Walkthrough: mutating a 63-residue minibinder against the nitrite reductase small subunit NirD

The residue that stands out at this site is a glutamate on the target. It sits in a loop whose neighbours are mostly uncharged (proline, leucine, methionine, cysteine, tyrosine), with one aspartate a few positions earlier. The target is the nitrite reductase small subunit NirD from unclassified Salinibacterium. Everything said here about structure and binding is computed by a structure prediction model; none of it has been measured in a lab.

Target sequence: MTLLESPPHHAPPLLFAPQWHTVCSSSELESGWAVAALVGDRQVAIAVVGGEVFAVSHLDPMSGAPVMARGIVGSRRAEGEGHRPTITSPLLKQVYDLRTGRCYNDPDLMLECYPTRVVDGMVEVGVPM

Starting binder: RFPSKEEMTEAFKILKEEYKDSKELQKIFNKYLKDGKLSKREFIKGIAILREKGVYMYFNYNV

Co-folded model of the target and the binder:
Amino acid sequence: MTLLESPPHHAPPLLFAPQWHTVCSSSELESGWAVAALVGDRQVAIAVVGGEVFAVSHLDPMSGAPVMARGIVGSRRAEGEGHRPTITSPLLKQVYDLRTGRCYNDPDLMLECYPTRVVDGMVEVGVPM
Amino acid sequence: RFPSKEEMTEAFKILKEEYKDSKELQKIFNKYLKDGKLSKREFIKGIAILREKGVYMYFNYNV
């Protein structure tokens, strides 16, 4: 059936295949620290915990301020989940899971997360187009 | 801005079709689509579970 559906160019697109950007050498990152980077038009905080790279929004979900890379990178033991990588907002002290973006203090808050990979020693971050 | 319930539901439907060959992900999508109503907390929990499995979604109104 030839569909009479509206053209998709006005529908809200959902991006499942991110646009990958090379950000830095993996050797430039220190475990337990975050750095801020501009990835496309998005401000991103990049952190390493346990040898794994995480990318999250630099914007504090509660204040909207671009501060998350100044947050405390760490881990916490969560019941039934083992050790979880975290970043704590420098302004409001909310603790966010670096893999999922969940907030341990407030279930209504979520930190935006972006996929990461290391290709030939270079850190890449995926962001929506 | 946090997406509306309608936008969240549509996103899960789109992901369900995109990952139709993954029985594991189908169970997750079906669980969150089954009730027909998602609270913000339930949607956040669903997004967190999907991110744990490497599935990311975003909304973009400008194309």

That glutamate is the target's Glu112, and the aspartate is Asp108. In the starting model, helix 3 of the binder lies over this loop and over the target's Thr100. Helix 1 rests on the target's Leu14 and Phe16, and the binder's C-terminal loop touches both areas. Each round puts mutations on the baseline, meaning the best-predicted design so far, and they are kept only if the prediction improves.

Round 1 is R51L with E52K, both on helix 3. Arg51 hydrogen-bonds to the backbone of the target's Thr100 and Leu111, packs against Thr100, Met110 and Cys113, and forms a salt bridge with Glu112. Glu52 forms salt bridges with the target's Arg84 and Arg99. Here's what R51L plus E52K does to this binder: it lowers predicted affinity by a large margin, so the baseline stays. The model offers no pose worth trusting, so new contacts can't be read. A likely reason is charge: leucine can't pair with Glu112, and lysine would repel the two arginines.

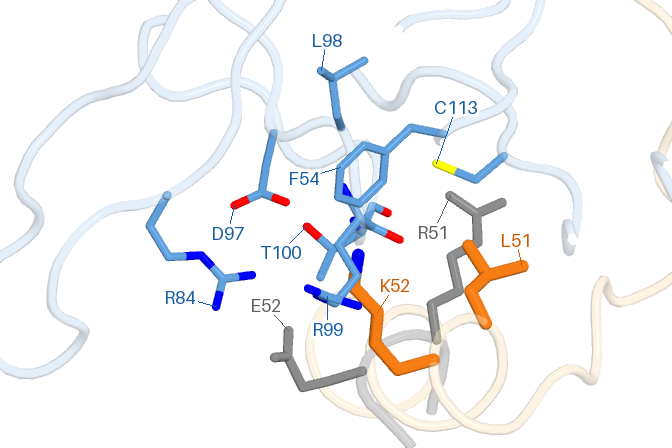
Close-up of R51L and E52K laid onto the earlier design's pose, old side chains gray, new ones orange, and target residues including Arg84, Arg99, Thr100 and Cys113 blue. Here and below, any dashes link polar atoms that lie close in one sampled model; the discussion ignores those that don't recur across predictions.

Round 2 is E52Y with M57F. Glu52 holds its salt bridges to Arg84 and Arg99, while Met57, in the C-terminal loop, packs on the target's Leu14. Flagging E52Y with M57F — predicted to be looser than the baseline, which is unchanged. Tyr52 now packs on Arg99, and Phe57 on Leu15 and Phe16. The probable cost is the lost negative charge at 52, though the pair can't be separated.

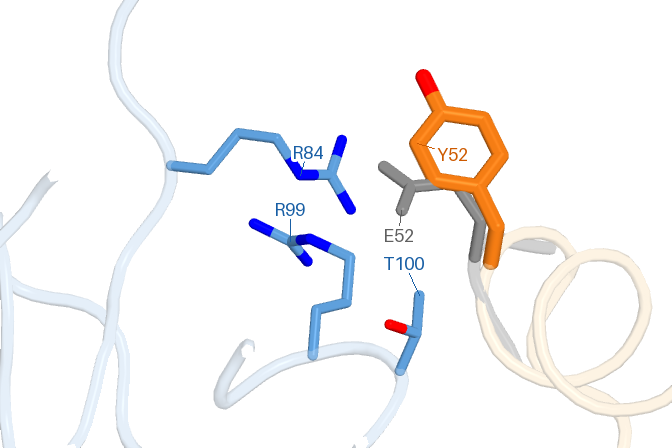
Close-up of E52Y, with the target's Arg84, Arg99 and Thr100.

Round 3 is I44Y with R51A. Ile44, on helix 3, packs on the target's Asp108 and Met110, and Arg51 has the contacts described in round 1. Under I44Y with R51A, predicted affinity for the target goes down a long way, and neither mutation is kept. The model doesn't settle on a reliable pose. Alanine is short and uncharged, so losing the Glu112 salt bridge probably contributes.

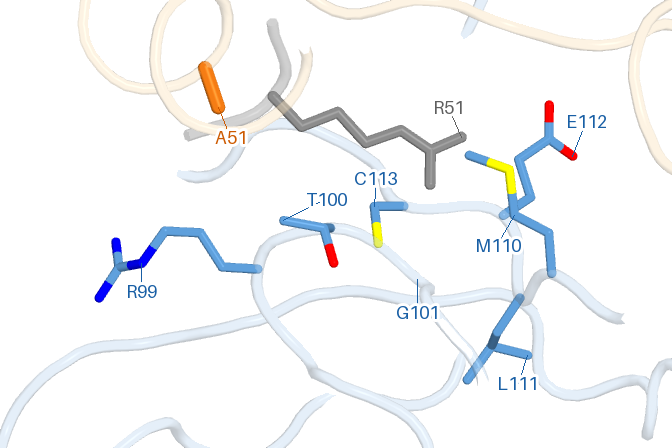
Close-up of R51A, with target residues including Thr100, Leu111, Glu112 and Cys113.

Round 4 is R41E with E52P. Arg41, on helix 3, packs on the target's Pro107 and Asp108 and forms a salt bridge with Asp108. Glu52 still pairs with Arg84 and Arg99. The binder with R41E and E52P should bind the target far less avidly than the baseline, according to the model, so the baseline stands. Again there is no dependable pose. The likely trouble is that R41E sets one negative charge against another, while proline removes the charge at 52.

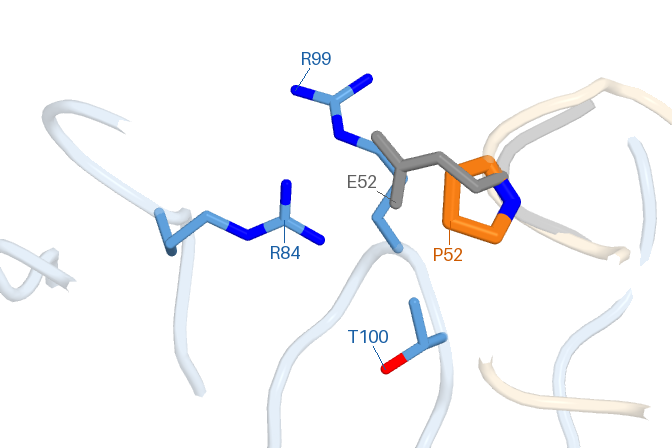
Close-up of E52P, with the target's Arg84, Arg99 and Thr100.

Round 5 is K40L with R51W. Lys40, on helix 3, packs on Asp108 and hydrogen-bonds to its backbone, and Arg51 is the same anchor as before. The K40L and R51W variant's predicted binding to the target underperforms the baseline badly, and both mutations are dropped. The predicted complex is too uncertain to list contacts. Both replacements give up a positive charge near acidic target residues, which may be the reason.

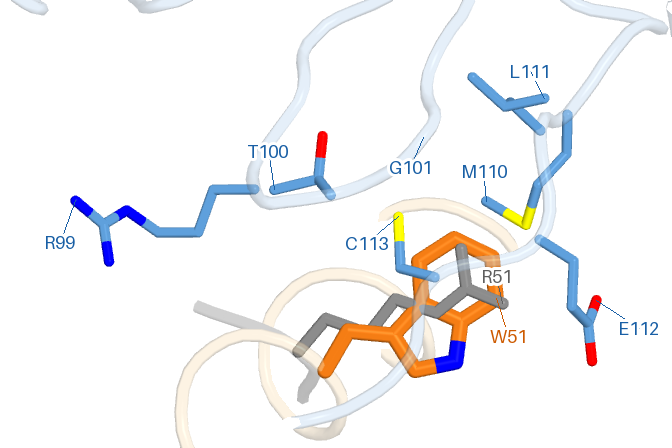
Close-up of R51W laid onto the earlier design's pose, with target residues including Thr100, Leu111, Glu112 and Cys113.

Round 6 is R41Y with M57Q. Arg41 pairs with Asp108, and Met57 packs on Leu14. Here's what R41Y plus M57Q does to this binder: it lowers predicted affinity steeply, and the baseline holds. No usable pose comes out. Tyrosine can't replace arginine's charge opposite Asp108, and glutamine is a more polar partner for a leucine; either could matter.

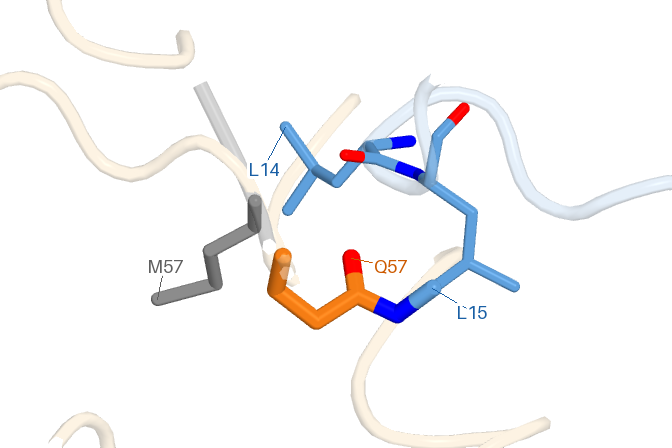
Close-up of M57Q, with the target's Leu14 and Leu15.

Round 7 is Y56E with N60F, both in the C-terminal loop. Tyr56 packs on the target's Cys113, Tyr114 and Pro115. Asn60 packs on Pro13 and shares a backbone-to-backbone hydrogen bond with it. Flagging Y56E with N60F — predicted to be much looser than the baseline, so nothing carries forward. The model gives no clear placement. Glutamate lacks the aromatic ring that tyrosine lays against this patch, a plausible part of the loss.

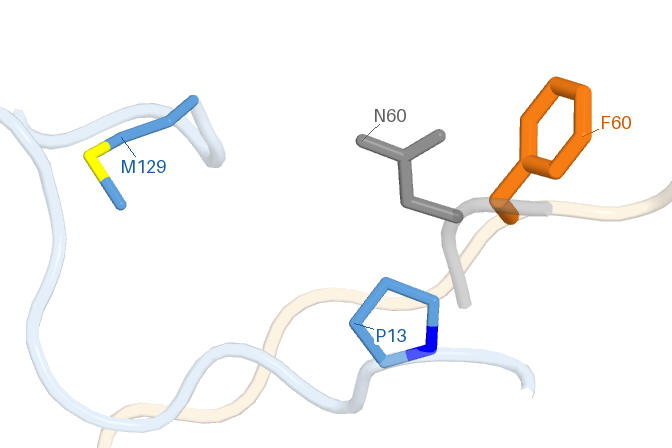
Close-up of N60F laid onto the earlier design's pose, with the target's Pro13 and Met129.

Round 8 is Y56D with Y58G. Tyr56 is as in round 7. Tyr58, in the same loop, packs on Glu112, Tyr114 and Pro128 and hydrogen-bonds to the backbone of Cys113. Under Y56D with Y58G, predicted affinity for the target goes down, and the baseline stays. The pose shifts: Asp56 keeps only Pro115, Gly58 just grazes Phe16 and Pro128, and Arg51 loses both its salt bridge with Glu112 and its hydrogen bond to Leu111. Losing two aromatic side chains probably explains much of this.

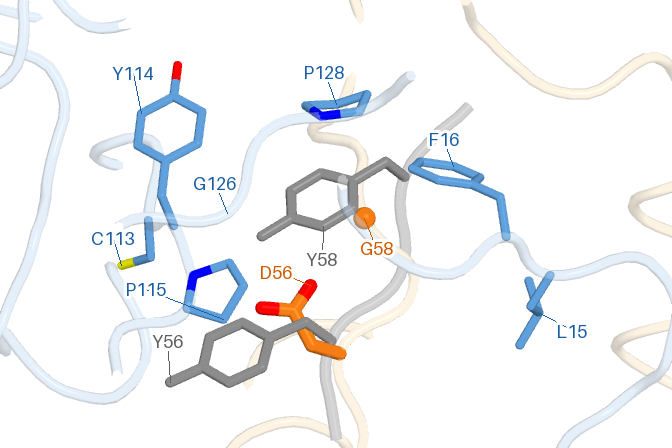
Close-up of Y58G and Y56D, with target residues including Phe16, Cys113, Tyr114, Pro115 and Pro128.

Round 9 is K40R with R51M. Lys40 holds the backbone of Asp108, and Arg51 its full set of contacts. The K40R and R51M variant's predicted binding to the target underperforms the baseline by a wide margin, and neither mutation is kept. No pose can be relied on. K40R keeps its positive charge, so suspicion falls on methionine, which can't form the salt bridge with Glu112.

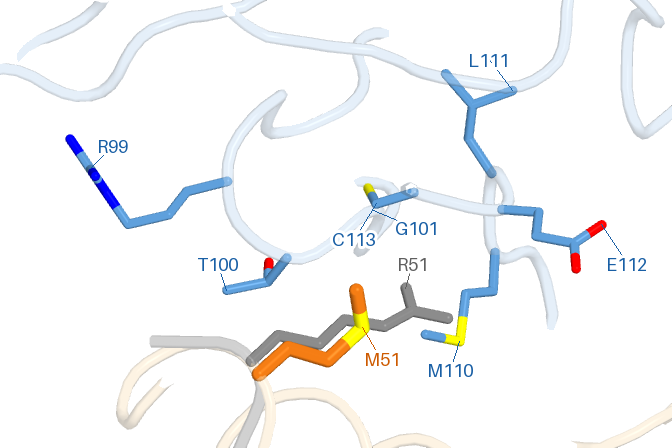
Close-up of R51M, with target residues including Thr100, Met110, Glu112 and Cys113.

Round 10 is F43S with Y61L. Phe43, on helix 3, has no steady contact with the target, and Tyr61, near the C-terminus, packs on Pro12. Here's what F43S plus Y61L does to this binder: it raises predicted affinity by a large margin, so both mutations join the baseline. Ser43 still has no steady contact, and Leu61 only brushes Leu14. The pose shifts, putting Glu7 and Glu10 on Leu14 and moving Ala11 from Leu14 to Leu15. These contacts don't account for so large a gain, or say which mutation matters.

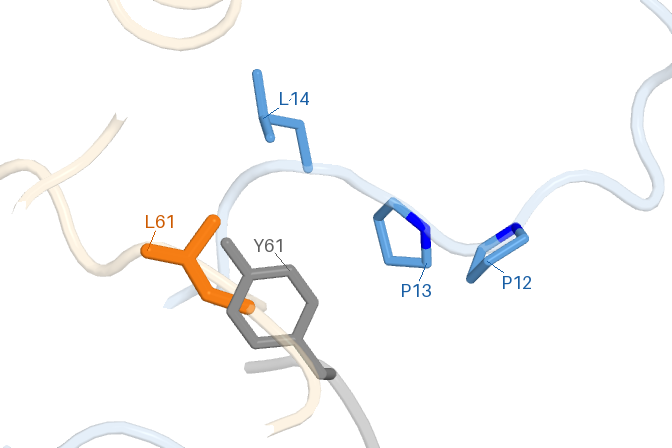
Close-up of Y61L, with the target's Pro12, Pro13 and Leu14.

Round 11 is P3M with E18Q. Neither Pro3, near the N-terminus, nor Glu18, on helix 1, has a steady target contact in the new baseline. Flagging P3M with E18Q — predicted to be looser than the baseline, so both are dropped. Met3 barely reaches Leu15, and Gln18 touches nothing steadily. The pose shifts, and Ile14 loses Leu14, Leu15 of the binder loses Leu15 of the target, and Tyr58 loses a backbone hydrogen bond with Phe16. Why the shift happens isn't clear from the contacts.

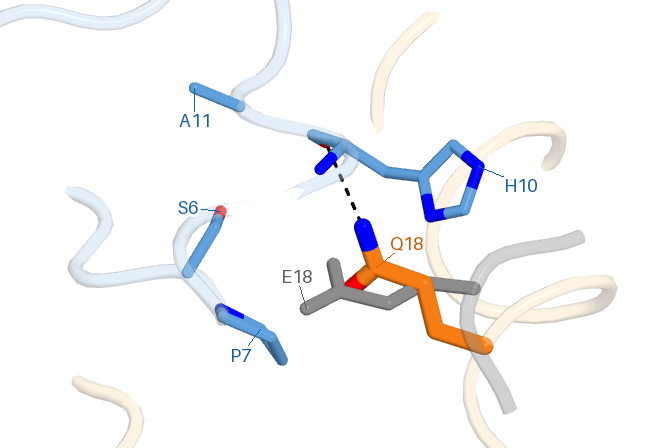
Close-up of E18Q with the old binder laid onto the new pose, showing the target's Ser6, Pro7, His10 and Ala11.

Round 12 is R51W with N60F. Arg51 keeps its original contacts. Asn60 now hydrogen-bonds to the backbone of Pro13, shares a backbone-to-backbone hydrogen bond with Leu14, and packs on Phe16. Under R51W with N60F, predicted affinity for the target goes down heavily, and the baseline remains. The model finds no convincing pose. Tryptophan is large but uncharged, so it can't pair with Glu112, and phenylalanine can't make the side-chain hydrogen bond of Asn60.

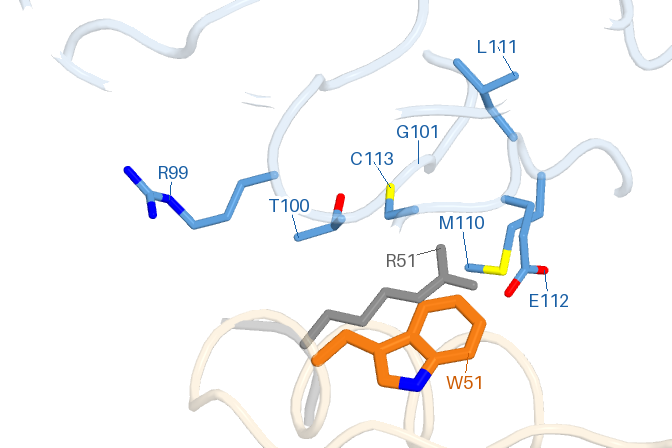
Close-up of R51W laid onto the earlier design's pose, with target residues including Arg99, Thr100, Leu111 and Glu112.

Round 13 is E7F with K40R. Glu7, on helix 1, packs on Leu14, and Lys40 hydrogen-bonds to the backbone of Asp108. The binder with E7F and K40R should bind the target less avidly than the baseline, by prediction, so neither is kept. Phe7 still packs on Leu14 and Arg40 keeps the hydrogen bond. The pose shifts, though, and costs Ala11 and Phe59 their contacts with Leu15, and Tyr58 its backbone bond with Phe16. The bulkier Phe7 may be responsible, but that is a guess.

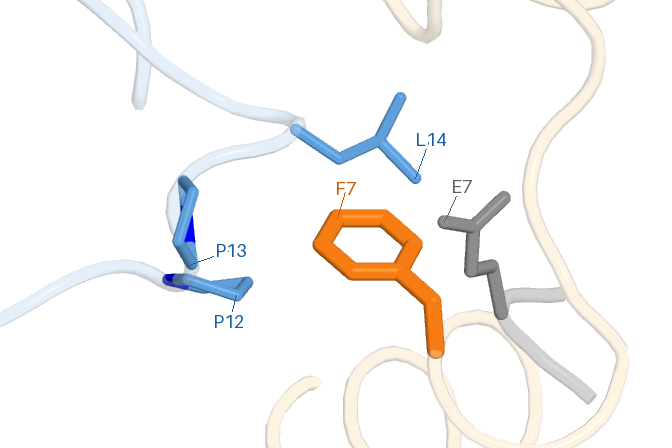
Close-up of E7F with the old binder laid onto the new pose, showing the target's Pro12, Pro13 and Leu14.

Round 14 is I44M with A48S. Ile44 packs on Asp108 and Met110, and Ala48, one helical turn on, packs on Thr100. The I44M and A48S variant's predicted binding to the target parallels the baseline, which stays as it is. Met44 keeps both contacts and adds Leu109, Ser48 keeps Thr100, and Tyr58 lets go of Glu112. Both swaps are modest in size and uncharged, which probably explains the small effect.

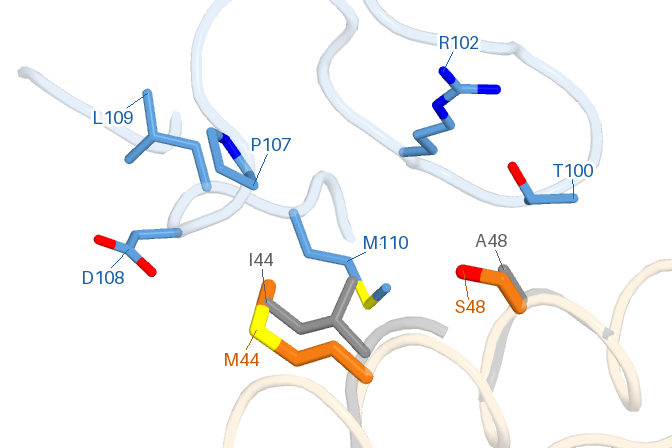
Close-up of I44M and A48S, with target residues including Thr100, Asp108, Leu109 and Met110.

Round 15 is E52A with F59M. Glu52 pairs with Arg84 and Arg99, and Phe59, in the C-terminal loop, packs on Leu14 and Leu15. Here's what E52A plus F59M does to this binder: it lowers predicted affinity drastically, and the baseline holds. Ala52 only grazes Thr100, and Met59 has no steady contact. The pose shifts, and Glu7, Ile14 and Leu15 on helix 1 lose leucine contacts. Alanine can't form the salt bridges, a likely factor alongside the lost Phe59 packing.

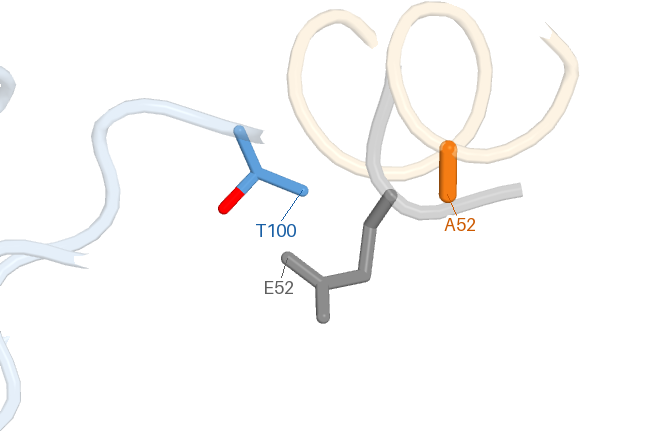
Close-up of E52A with the old binder laid onto the new pose, showing the target's Thr100.

Round 16 is E52W with Y56V. Glu52 has its two arginine partners, and Tyr56 packs on Cys113, Tyr114 and Pro115. Flagging E52W with Y56V — predicted to be far looser than the baseline, so both are discarded. There is no pose to trust. Tryptophan brings no negative charge for the arginines, and valine is smaller than tyrosine and not aromatic; both probably hurt.

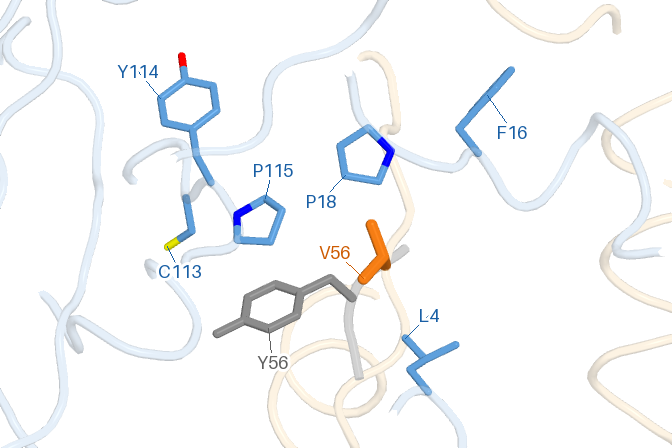
Close-up of Y56V, with target residues including Phe16, Cys113, Tyr114 and Pro115.

Round 17 is A48E with L61I. Ala48 packs on Thr100, and Leu61 lightly touches Leu14. Under A48E with L61I, predicted affinity for the target goes down, and the baseline is unchanged. Glu48 packs on Thr100 and Arg102, while Ile61 has no steady contact. Nearby, Glu52 gains Thr100 but loses its salt bridge with Arg99, and Ile14 comes off Leu14. A larger, charged side chain at 48 may disturb its neighbours, though L61I could also play a part.

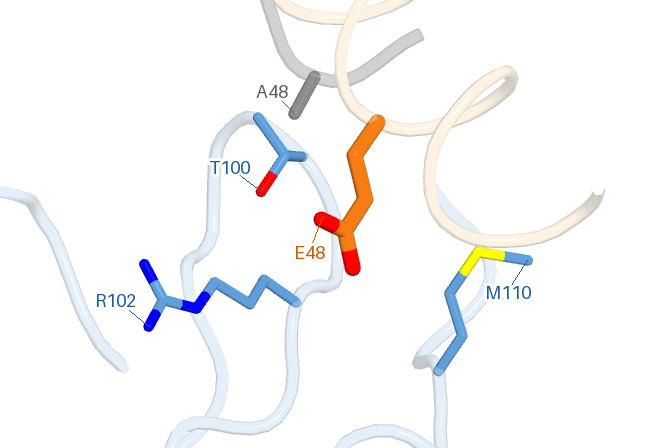
Close-up of A48E, with the target's Thr100, Arg102 and Met110.

Round 18 is P3M again, this time with I47L. Pro3 has no steady target contact, and Ile47, on helix 3, packs on Met110. The binder with P3M and I47L should bind the target more avidly than the baseline, the model predicts, so both mutations are carried forward. Met3 now packs on Leu15, and Leu47 stays on Met110. The pose shifts, with Glu7 and Glu10 moving from Leu14 to Leu15 and Ala11 adding Phe16. Methionine's nonpolar side chain suits a leucine, but P3M did not help beside E18Q, so the benefit depends on context or on I47L.

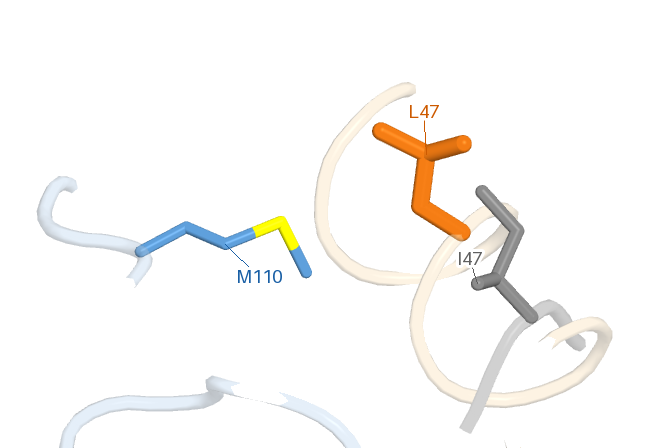
Close-up of I47L, with the target's Met110.

That is the last round, and its design is the overall best. It carries P3M, F43S, I47L and Y61L, and is predicted to bind far better than the start.

Final binder: RFMSKEEMTEAFKILKEEYKDSKELQKIFNKYLKDGKLSKRESIKGLAILREKGVYMYFNLNV

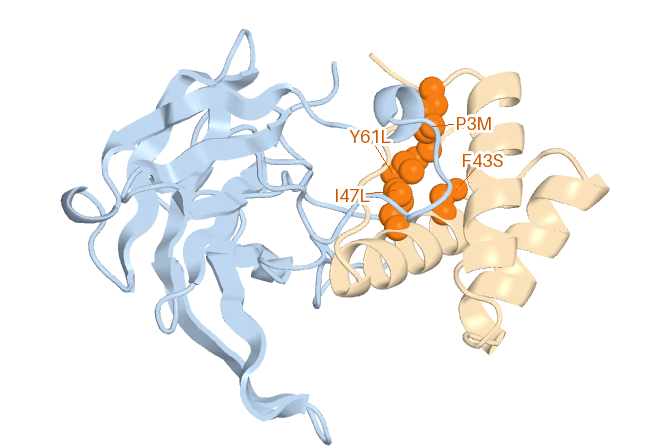
The whole final complex, target pale blue and binder pale orange, with the side chains that differ from the start as orange spheres.

So what does this target want from a binder? Around Asp108 and Glu112, the predictions favor positive charge. Arg51 is the clearest case: leucine, alanine, tryptophan and methionine all come out far worse, though always beside a second mutation. Arg41 pairs with Asp108, and both replacements tried there do badly in company. At 40, arginine can keep lysine's hydrogen bond, but no round tests it alone.

Next to Arg84 and Arg99, they favor a negative charge at 52. Lysine, tyrosine, proline, alanine and tryptophan all fall short, again in pairs. In the final model Glu52 keeps only Arg84.

Over Met110 and Thr100, the fit is nonpolar and compact: isoleucine or methionine at 44, leucine at 47, and alanine or serine at 48, with glutamate at 48 best avoided. Against Cys113, Tyr114 and Pro115, an aromatic Tyr56 looks valuable, with Tyr58 beside it. Leu15 and Phe16 want nonpolar cover from Met3, Ala11, Ile14, Leu15, Val55 and Met57.

The thing to avoid is trading a charged or aromatic anchor for a side chain that can't do the same job. The remaining puzzle is F43S with Y61L, the largest predicted gain and the one the contacts explain least.